# Substitutions in a minibinder against a spider DUF19 protein

The starting design was a helical minibinder of 77 residues, modelled with its second helix lying against a DUF19 domain-containing protein from Araneoidea. All structures and outcomes here came from computation, with no assay behind them.

Target: MTSWVLAFAASVAVVVTATSHQQDDDEENGQDNEWRKVMCEKQDDSMYQDMNACFQLESQLIRNATASCITKILPESNGTTIELFHAACEDKSLFLKFDGCFGEYESEEEFKKQEEISPEVKACYVEVVNKHDLQELMHYFEES

Starting design: PPPTPEEIQRAIRRSLGFDFFMIRRQLAQLASQGGSPAAREARRRVMRRARRKLARIAARKGMDEEDVYRQFLRMLR

Predicted complex (target, then binder):
């Protein structure tokens, strides 16, 4: 049950392969997931707290699904997004496990009804983006 | 053999992750603003950015770009 990082330490041949796998994982997560790239590059606890405060404004359906998935992959946690980023930025396979779990909820009909971002949630995230100079994330909240 | 629609959708979810959720919500928000020229242009910009990400996924996974894009559109429904 060790992460791919721990398997990386097992042998010289695995070291070469693990180095290649680590680079591939970083490129996949970094190139296709700007949110996670920024969160892990900055690793700023003030930013994590501000993002979490905005997330608390999300519907109970979204908050419960997220906490449930985080608890499944981090059973010793309190199911918080802050704990997810602290762990997953060190072991990015946890992001993939979270995605698998979250994808199950996202495919459900009731969860699809949560498509619209409330103005309150959007305004909160925009303030955090501006406060922490995260302009590369502003496109998620772009207005016409 | 070519990947199944399910395999393609899983690759999209795995590569985009939470990004997919955020993109879907952004598109829904733009759709709720009606069909103004500004809203349509903003939607086109979001789709162009998404399509660039999907092209990189397709290239990395050895998948057909148009198949990946078609599955992404199905996932948005």
């Amino acid at each position: 049950m060790t992460s791919w990082v721990l398997a990386f330490a097992a042998s010289v041949a695995v070291v070469v392969t693990a180095t290649s796998h680590q680079q591939d994982d970083d490129e996949e997560n970094g190139q296709d997931n700007e949110w996670r790239k920024v969160m892990c590059e900055k690793q700023d606890d003030s930013m994590y707290q501000d993002m979490n405060a905005c997330f608390q404004l999300e519907s109970q359906l979204i908050r419960n699904a997220t906490a449930s998935c985080i608890t499944k992959i981090l059973p010793e946690s309190n199911g918080t997004t802050i704990e997810l980023f602290h762990a997953a930025c060190e072991d990015k396979s946890l992001f993939l496990k979270f995605d698998g779990c979250f994808g199950e909820y996202e495919s459900e009909e009731e969860f699809k009804k949560q498509e619209e971002i409330s103005p309150e949630v959007k305004a909160c995230y925009v303030e955090v983006v501006n406060k922490h100079d995260l302009q590369e994330l502003m496109h998620y909240f772009e207005e016409s | 053999p070519p990947p199944t629609p399910e395999e393609i959708q899983r690759a999209i979810r795995r590569s985009l992750g939470f990004d997919f959720f955020m993109i879907r919500r952004q598109l829904a928000q733009l759709a709720s603003q009606g069909g103004s020229p500004a809203a349509r242009e903003a939607r086109r910009r979001v789709m162009r950015r998404a399509r660039r990400k999907l092209a990189r996924i397709a290239a990395r996974k050895g998948m057909d770009e148009e198949d990946v894009y078609r599955q992404f559109l199905r996932m948005l429904r």

On helix 2, binder F21 sat among target I62, F102 and F111, while binder M22 leaned on target Y140 and F141. Around them, binder D19 hydrogen-bonded to target Y140, and binder R24 and R25 formed salt bridges with target E106 and E58, respectively. Helix 3 presented K53, R56, R60 and K61 to the target's acidic stretch from E28 to E34. This design was the first incumbent, the running best on which each variant was built and against which it was judged.

## 1. R60G

R60G was predicted to bind on par with the incumbent. Glycine gave up a salt bridge to target D32 and a hydrogen bond to Q31. The pose shifted, and new contacts, including a bridge from binder R14 to target E104, may have compensated.

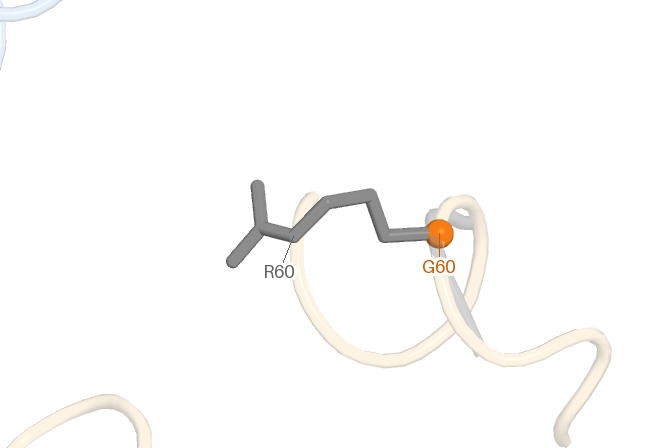
R60G, with the old binder laid onto the new pose, the old side chain gray and the new residue orange; target residues, blue in close-ups, are too distant to appear. In every panel, a dashed line is a polar contact in that particular model; only those that persist from model to model count as bonds in the text.

## 2. R77E

When it came to R77E, modelled binding stayed about where it was. The binder's terminal arginine had only grazed target K112, and glutamate found no lasting partner, so there was apparently little at stake.

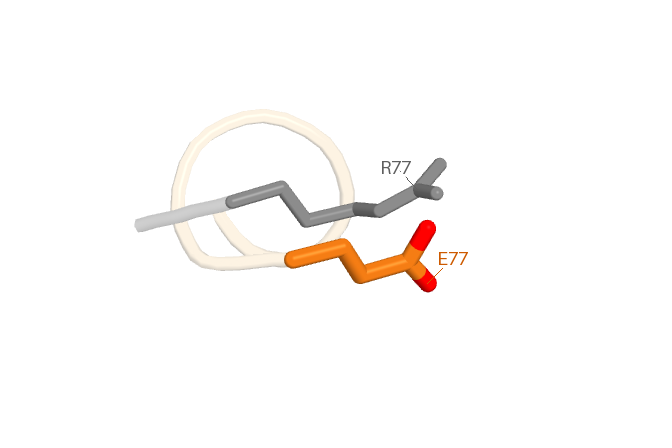
R77E, with no target residue near enough to draw.

## 3. Q26L/L30T

In predicted binding, the Q26L/L30T variant was essentially unchanged. Leucine stayed against target Y140 but could not make glutamine's hydrogen bond to the H139 backbone. Binder position 30 lost only a faint contact with target S144.

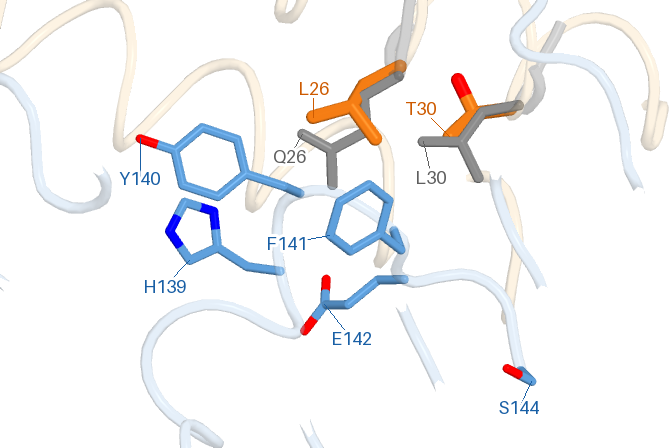
Q26L/L30T beside target H139, Y140 and S144.

## 4. D19P/R25K/L30F

D19P/R25K/L30F likely made a far poorer binder than the incumbent. The variant could not be placed reliably, leaving its contacts unknown. Proline cannot reproduce the hydrogen bond to target Y140 and may have disturbed helix 2, while lysine may have reached target E58 less well than arginine.

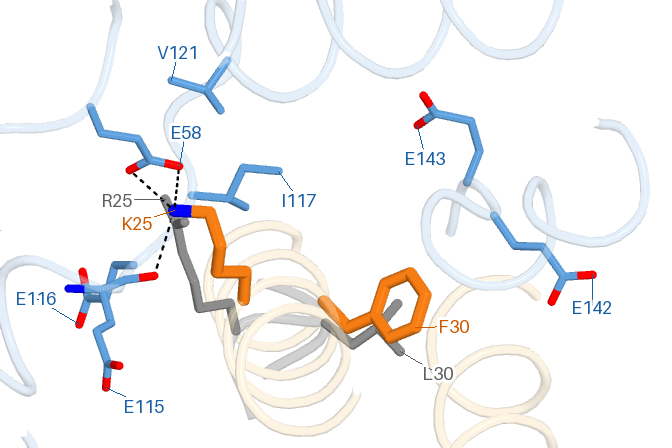
R25K and L30F with target E58, E115, I117 and E143.

## 5. F18N/M22V/R24E

After F18N/M22V/R24E, computed binding moved sharply downward, and no trustworthy pose emerged. Glutamate put a negative charge where arginine had paired with target E106, and valine shortened the side chain facing Y140 and F141. Either could have hurt, as could F18N.

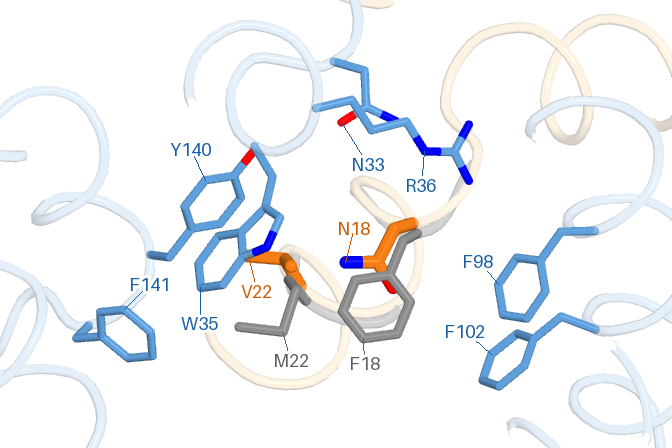
F18N and M22V, laid onto the earlier pose, with target N33, R36, Y140 and F141.

## 6. P3A/S32R

Relative to the incumbent, P3A/S32R did not appreciably alter the predicted association. Binder position 3 stayed out of contact. The new arginine formed a salt bridge with target E116, which serine had merely brushed, but exposed ion pairs often gain little over interacting with water.

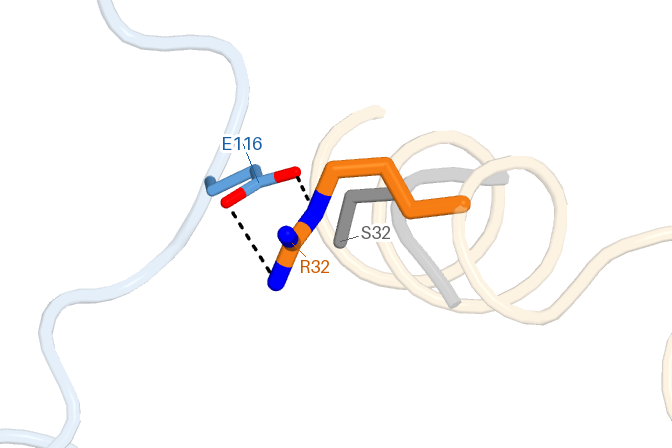
S32R beside target E116.

## 7. S15Y/G17E

S15Y/G17E was predicted to bind more loosely, and its placement was uncertain. Both original residues lay near target N33, where the binder turned from helix 1 into helix 2. Larger side chains may have crowded that turn, and glutamate may have been repelled by nearby target D99.

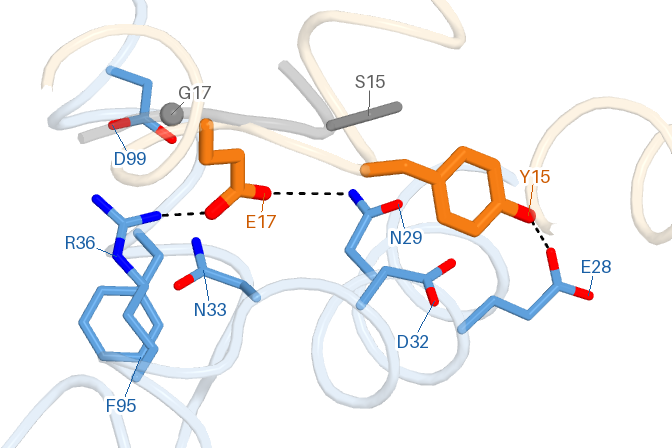
G17E and S15Y with target D32, N33, R36 and D99.

## 8. F21R/M22I

With F21R/M22I, modelled binding got much worse. There was no dependable pose to inspect, but arginine would plausibly be costly among target I62, F102 and F111. Branched isoleucine might also fit against target Y140 and F141 less well than flexible methionine. The starting design remained the incumbent.

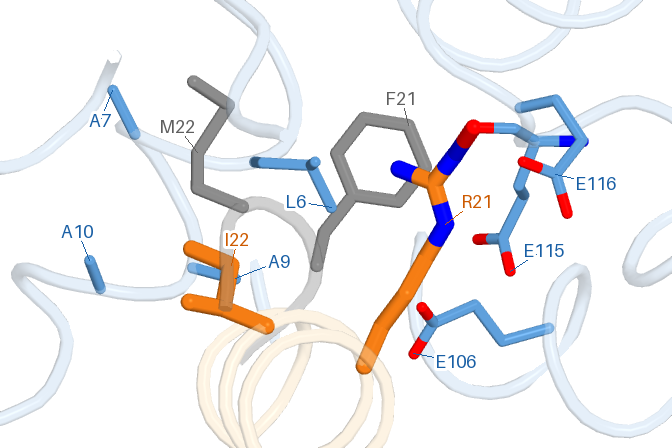
F21R/M22I with target L6, A7, E106 and E115.

## 9. F18S/Q29T

The F18S/Q29T variant was greatly improved in predicted binding and became the incumbent. Phenylalanine had only skimmed target N33, R36, F98 and D99, whereas serine hydrogen-bonded to N33 and R36. Threonine turned a glancing contact with target I117 into a hydrogen bond to its backbone. Shorter polar side chains seemed to suit both sites, though their contributions could not be separated.

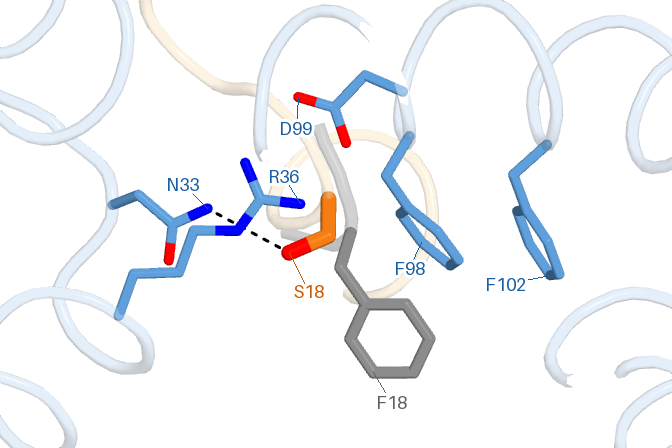
F18S with target N33, R36, F98 and D99.

## 10. R60K

R60K likely left the binder level with the incumbent, and was not kept. Lysine hydrogen-bonded to target Q31 but lost arginine's salt bridge to D32. As with glycine earlier, that bridge looked dispensable.

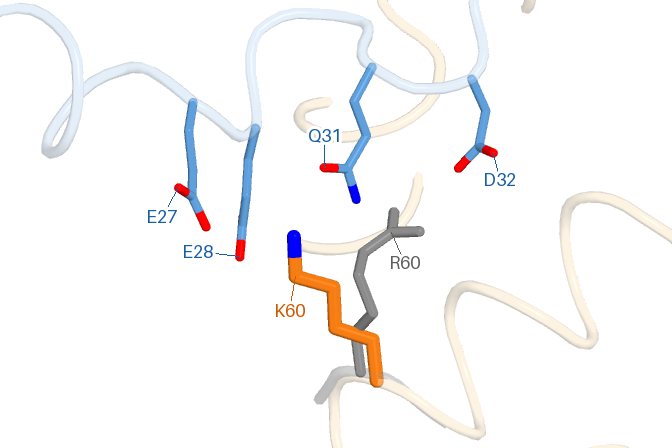
R60K with target E27, E28, Q31 and D32.

## 11. F21R/T29M

Per the model, binding moved downward after F21R/T29M. Arginine formed salt bridges with target E106 and E115 but lost the ring's contact with F111. Methionine forfeited the hydrogen bond to target I117 and only grazed E142 and E143. The new ion pairs apparently did not repay those losses.

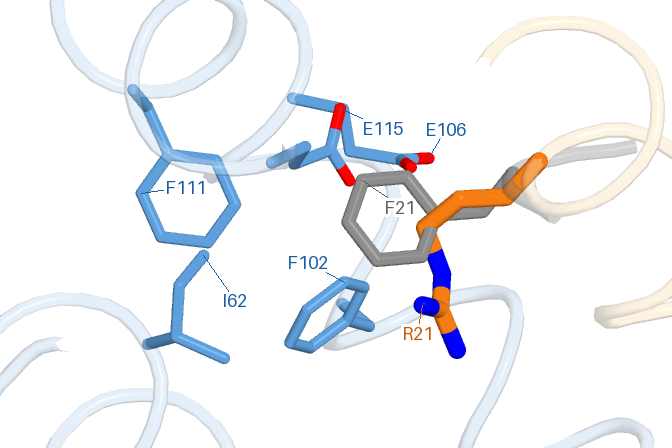
F21R among target F102, E106, F111 and E115.

## 12. D19L/R24H

Relative to the incumbent, D19L/R24H greatly weakened the predicted association. Leucine still lay against target N33 and Y140, but without the hydrogen bond to Y140. Histidine hydrogen-bonded to target E115, losing arginine's salt bridge there and its bond to the E106 backbone. Those interactions seemed to outweigh any relief from removing like charges near target E34 and K112.

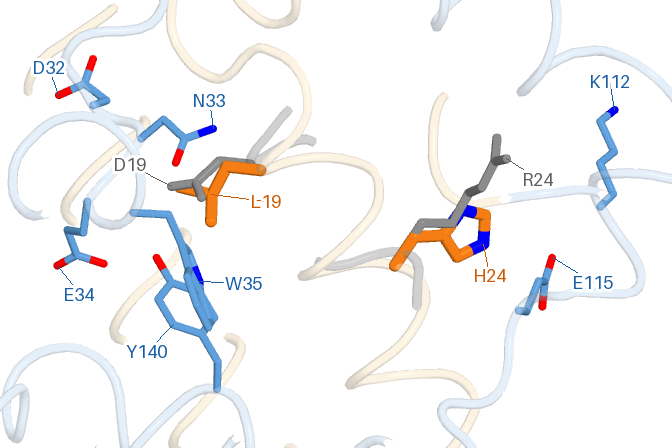
D19L/R24H with target N33, E34, K112, E115 and Y140.

## 13. M22W/S32A/R77E

M22W/S32A/R77E was predicted to bind more tightly, and all three substitutions were carried forward. In the incumbent, methionine had rested on target Y140 alone. Tryptophan also reached W35, I117, Y125 and F141, and hydrogen-bonded to the Y140 backbone.

Binder A32 and E77 made only marginal contact with target E116 and K112, respectively, the latter losing a backbone hydrogen bond. Filling the aromatic pocket was therefore the likeliest explanation, although M22W was not tested alone.

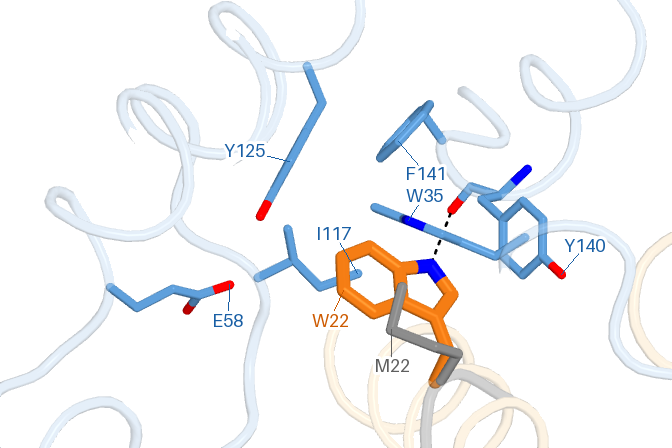
M22W among target W35, I117, Y125, Y140 and F141.

## 14. R48E

As for R48E, modelled binding got better, and this variant became the incumbent. Neither side chain made persistent contact with the target, so the contacts did not explain the gain. An indirect effect, such as less repulsion along the arginine-rich helix 3, was conceivable.

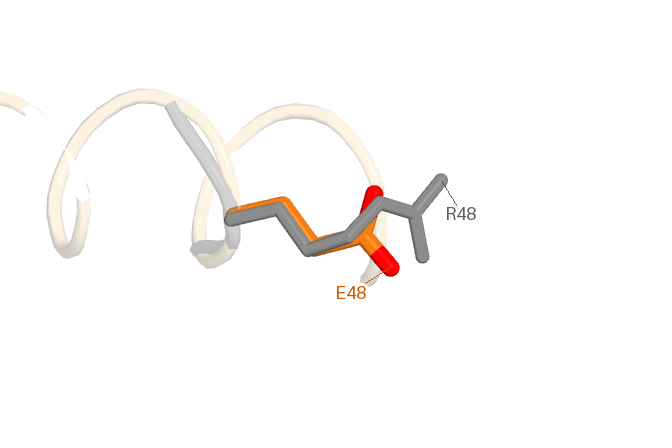
R48E, with no target residue within drawing distance.

## 15. S18M/W22M/A38S

Predicted binding of the S18M/W22M/A38S variant was severely impaired. Binder M18 traded the hydrogen bond to target N33 for contact with F98 and F102, and binder M22 again reached only target Y140. The new serine met target S144. The result fitted the inferred value of binder S18 and W22 without apportioning it.

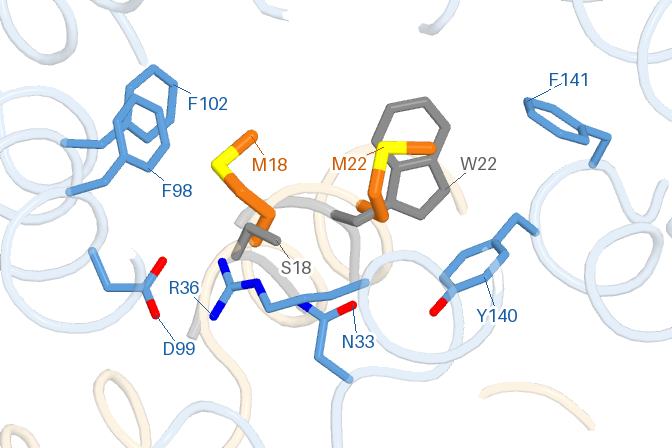
W22M and S18M with target N33, F98, F102 and Y140.

## 16. S18Y/L30K/R45N

S18Y/L30K/R45N likely gave a poorer binder than the incumbent. Tyrosine settled against target F98 and F102 and gained a backbone hydrogen bond with D99, but serine's bond to N33 was gone. So were the backbone bonds from binder residues 14–16 to target G30, D32 and N33, suggesting that the ring displaced this segment. Lysine bonded to the target E143 backbone but approached the like-charged K122, while binder position 45 stayed peripheral.

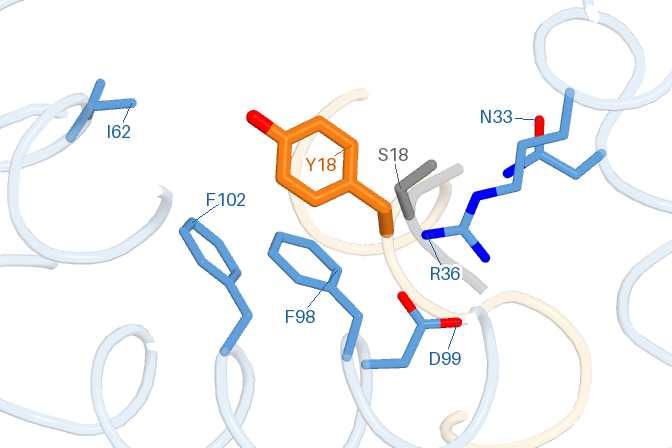
S18Y with target N33, F98, D99 and F102.

## 17. R14K/F21M/R49Y

After R14K/F21M/R49Y, computed binding fell steeply. Lysine kept the backbone bond to target G30 but lost the E28 salt bridge and contact with L96. Methionine retained target E106 while letting go of F102, F111 and E115. Tyrosine lay against target H139 without arginine's hydrogen bond. Any of these losses could have contributed.

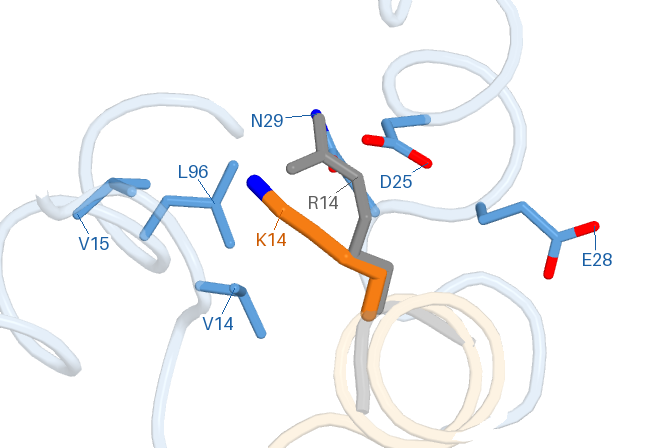
R14K, with the old binder laid onto the new pose, near target E28, N29 and L96.

## What the target wants from a binder

The best design was variant 14, carrying F18S/M22W/Q29T/S32A/R48E/R77E. It was predicted to bind far better than the start, with a confidently modelled interface.

Final design: PPPTPEEIQRAIRRSLGSDFFWIRRQLATLAAQGGSPAAREARRRVMERARRKLARIAARKGMDEEDVYRQFLRMLE

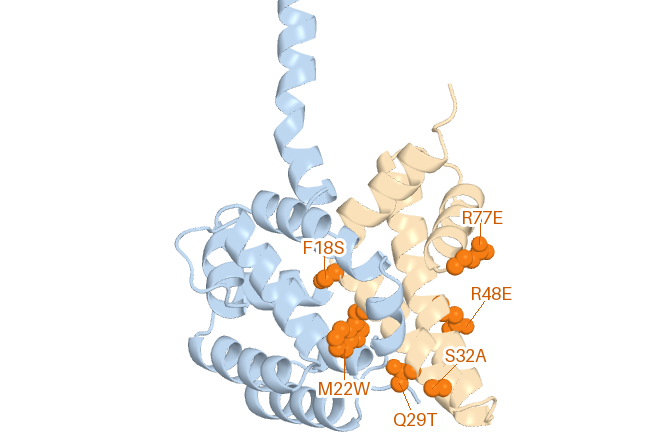
The final complex, with the target pale blue, the binder pale orange and side chains that differ from the start as orange spheres.

The predictions favored an aromatic center on binder helix 2: phenylalanine at 21 against target F102 and F111, and tryptophan at 22 among target W35, I117, Y125, Y140 and F141. Around it they favored short hydrogen-bonding side chains, with binder S18, D19 and T29 meeting target N33, Y140 and the I117 backbone, respectively. Binder arginines 14, 24 and 25 paired with target E28, E115 and E58, and glutamate was preferred at binder position 48, away from the interface.

Binder positions 32, 60 and 77 tolerated change, and extra salt bridges did not reliably help. The predictions disfavored variants that put bulk at binder positions 15, 17 or 18, replaced either central aromatic, or removed D19 or R24. Since those substitutions came in combinations, each warning applies most firmly to the combination tried.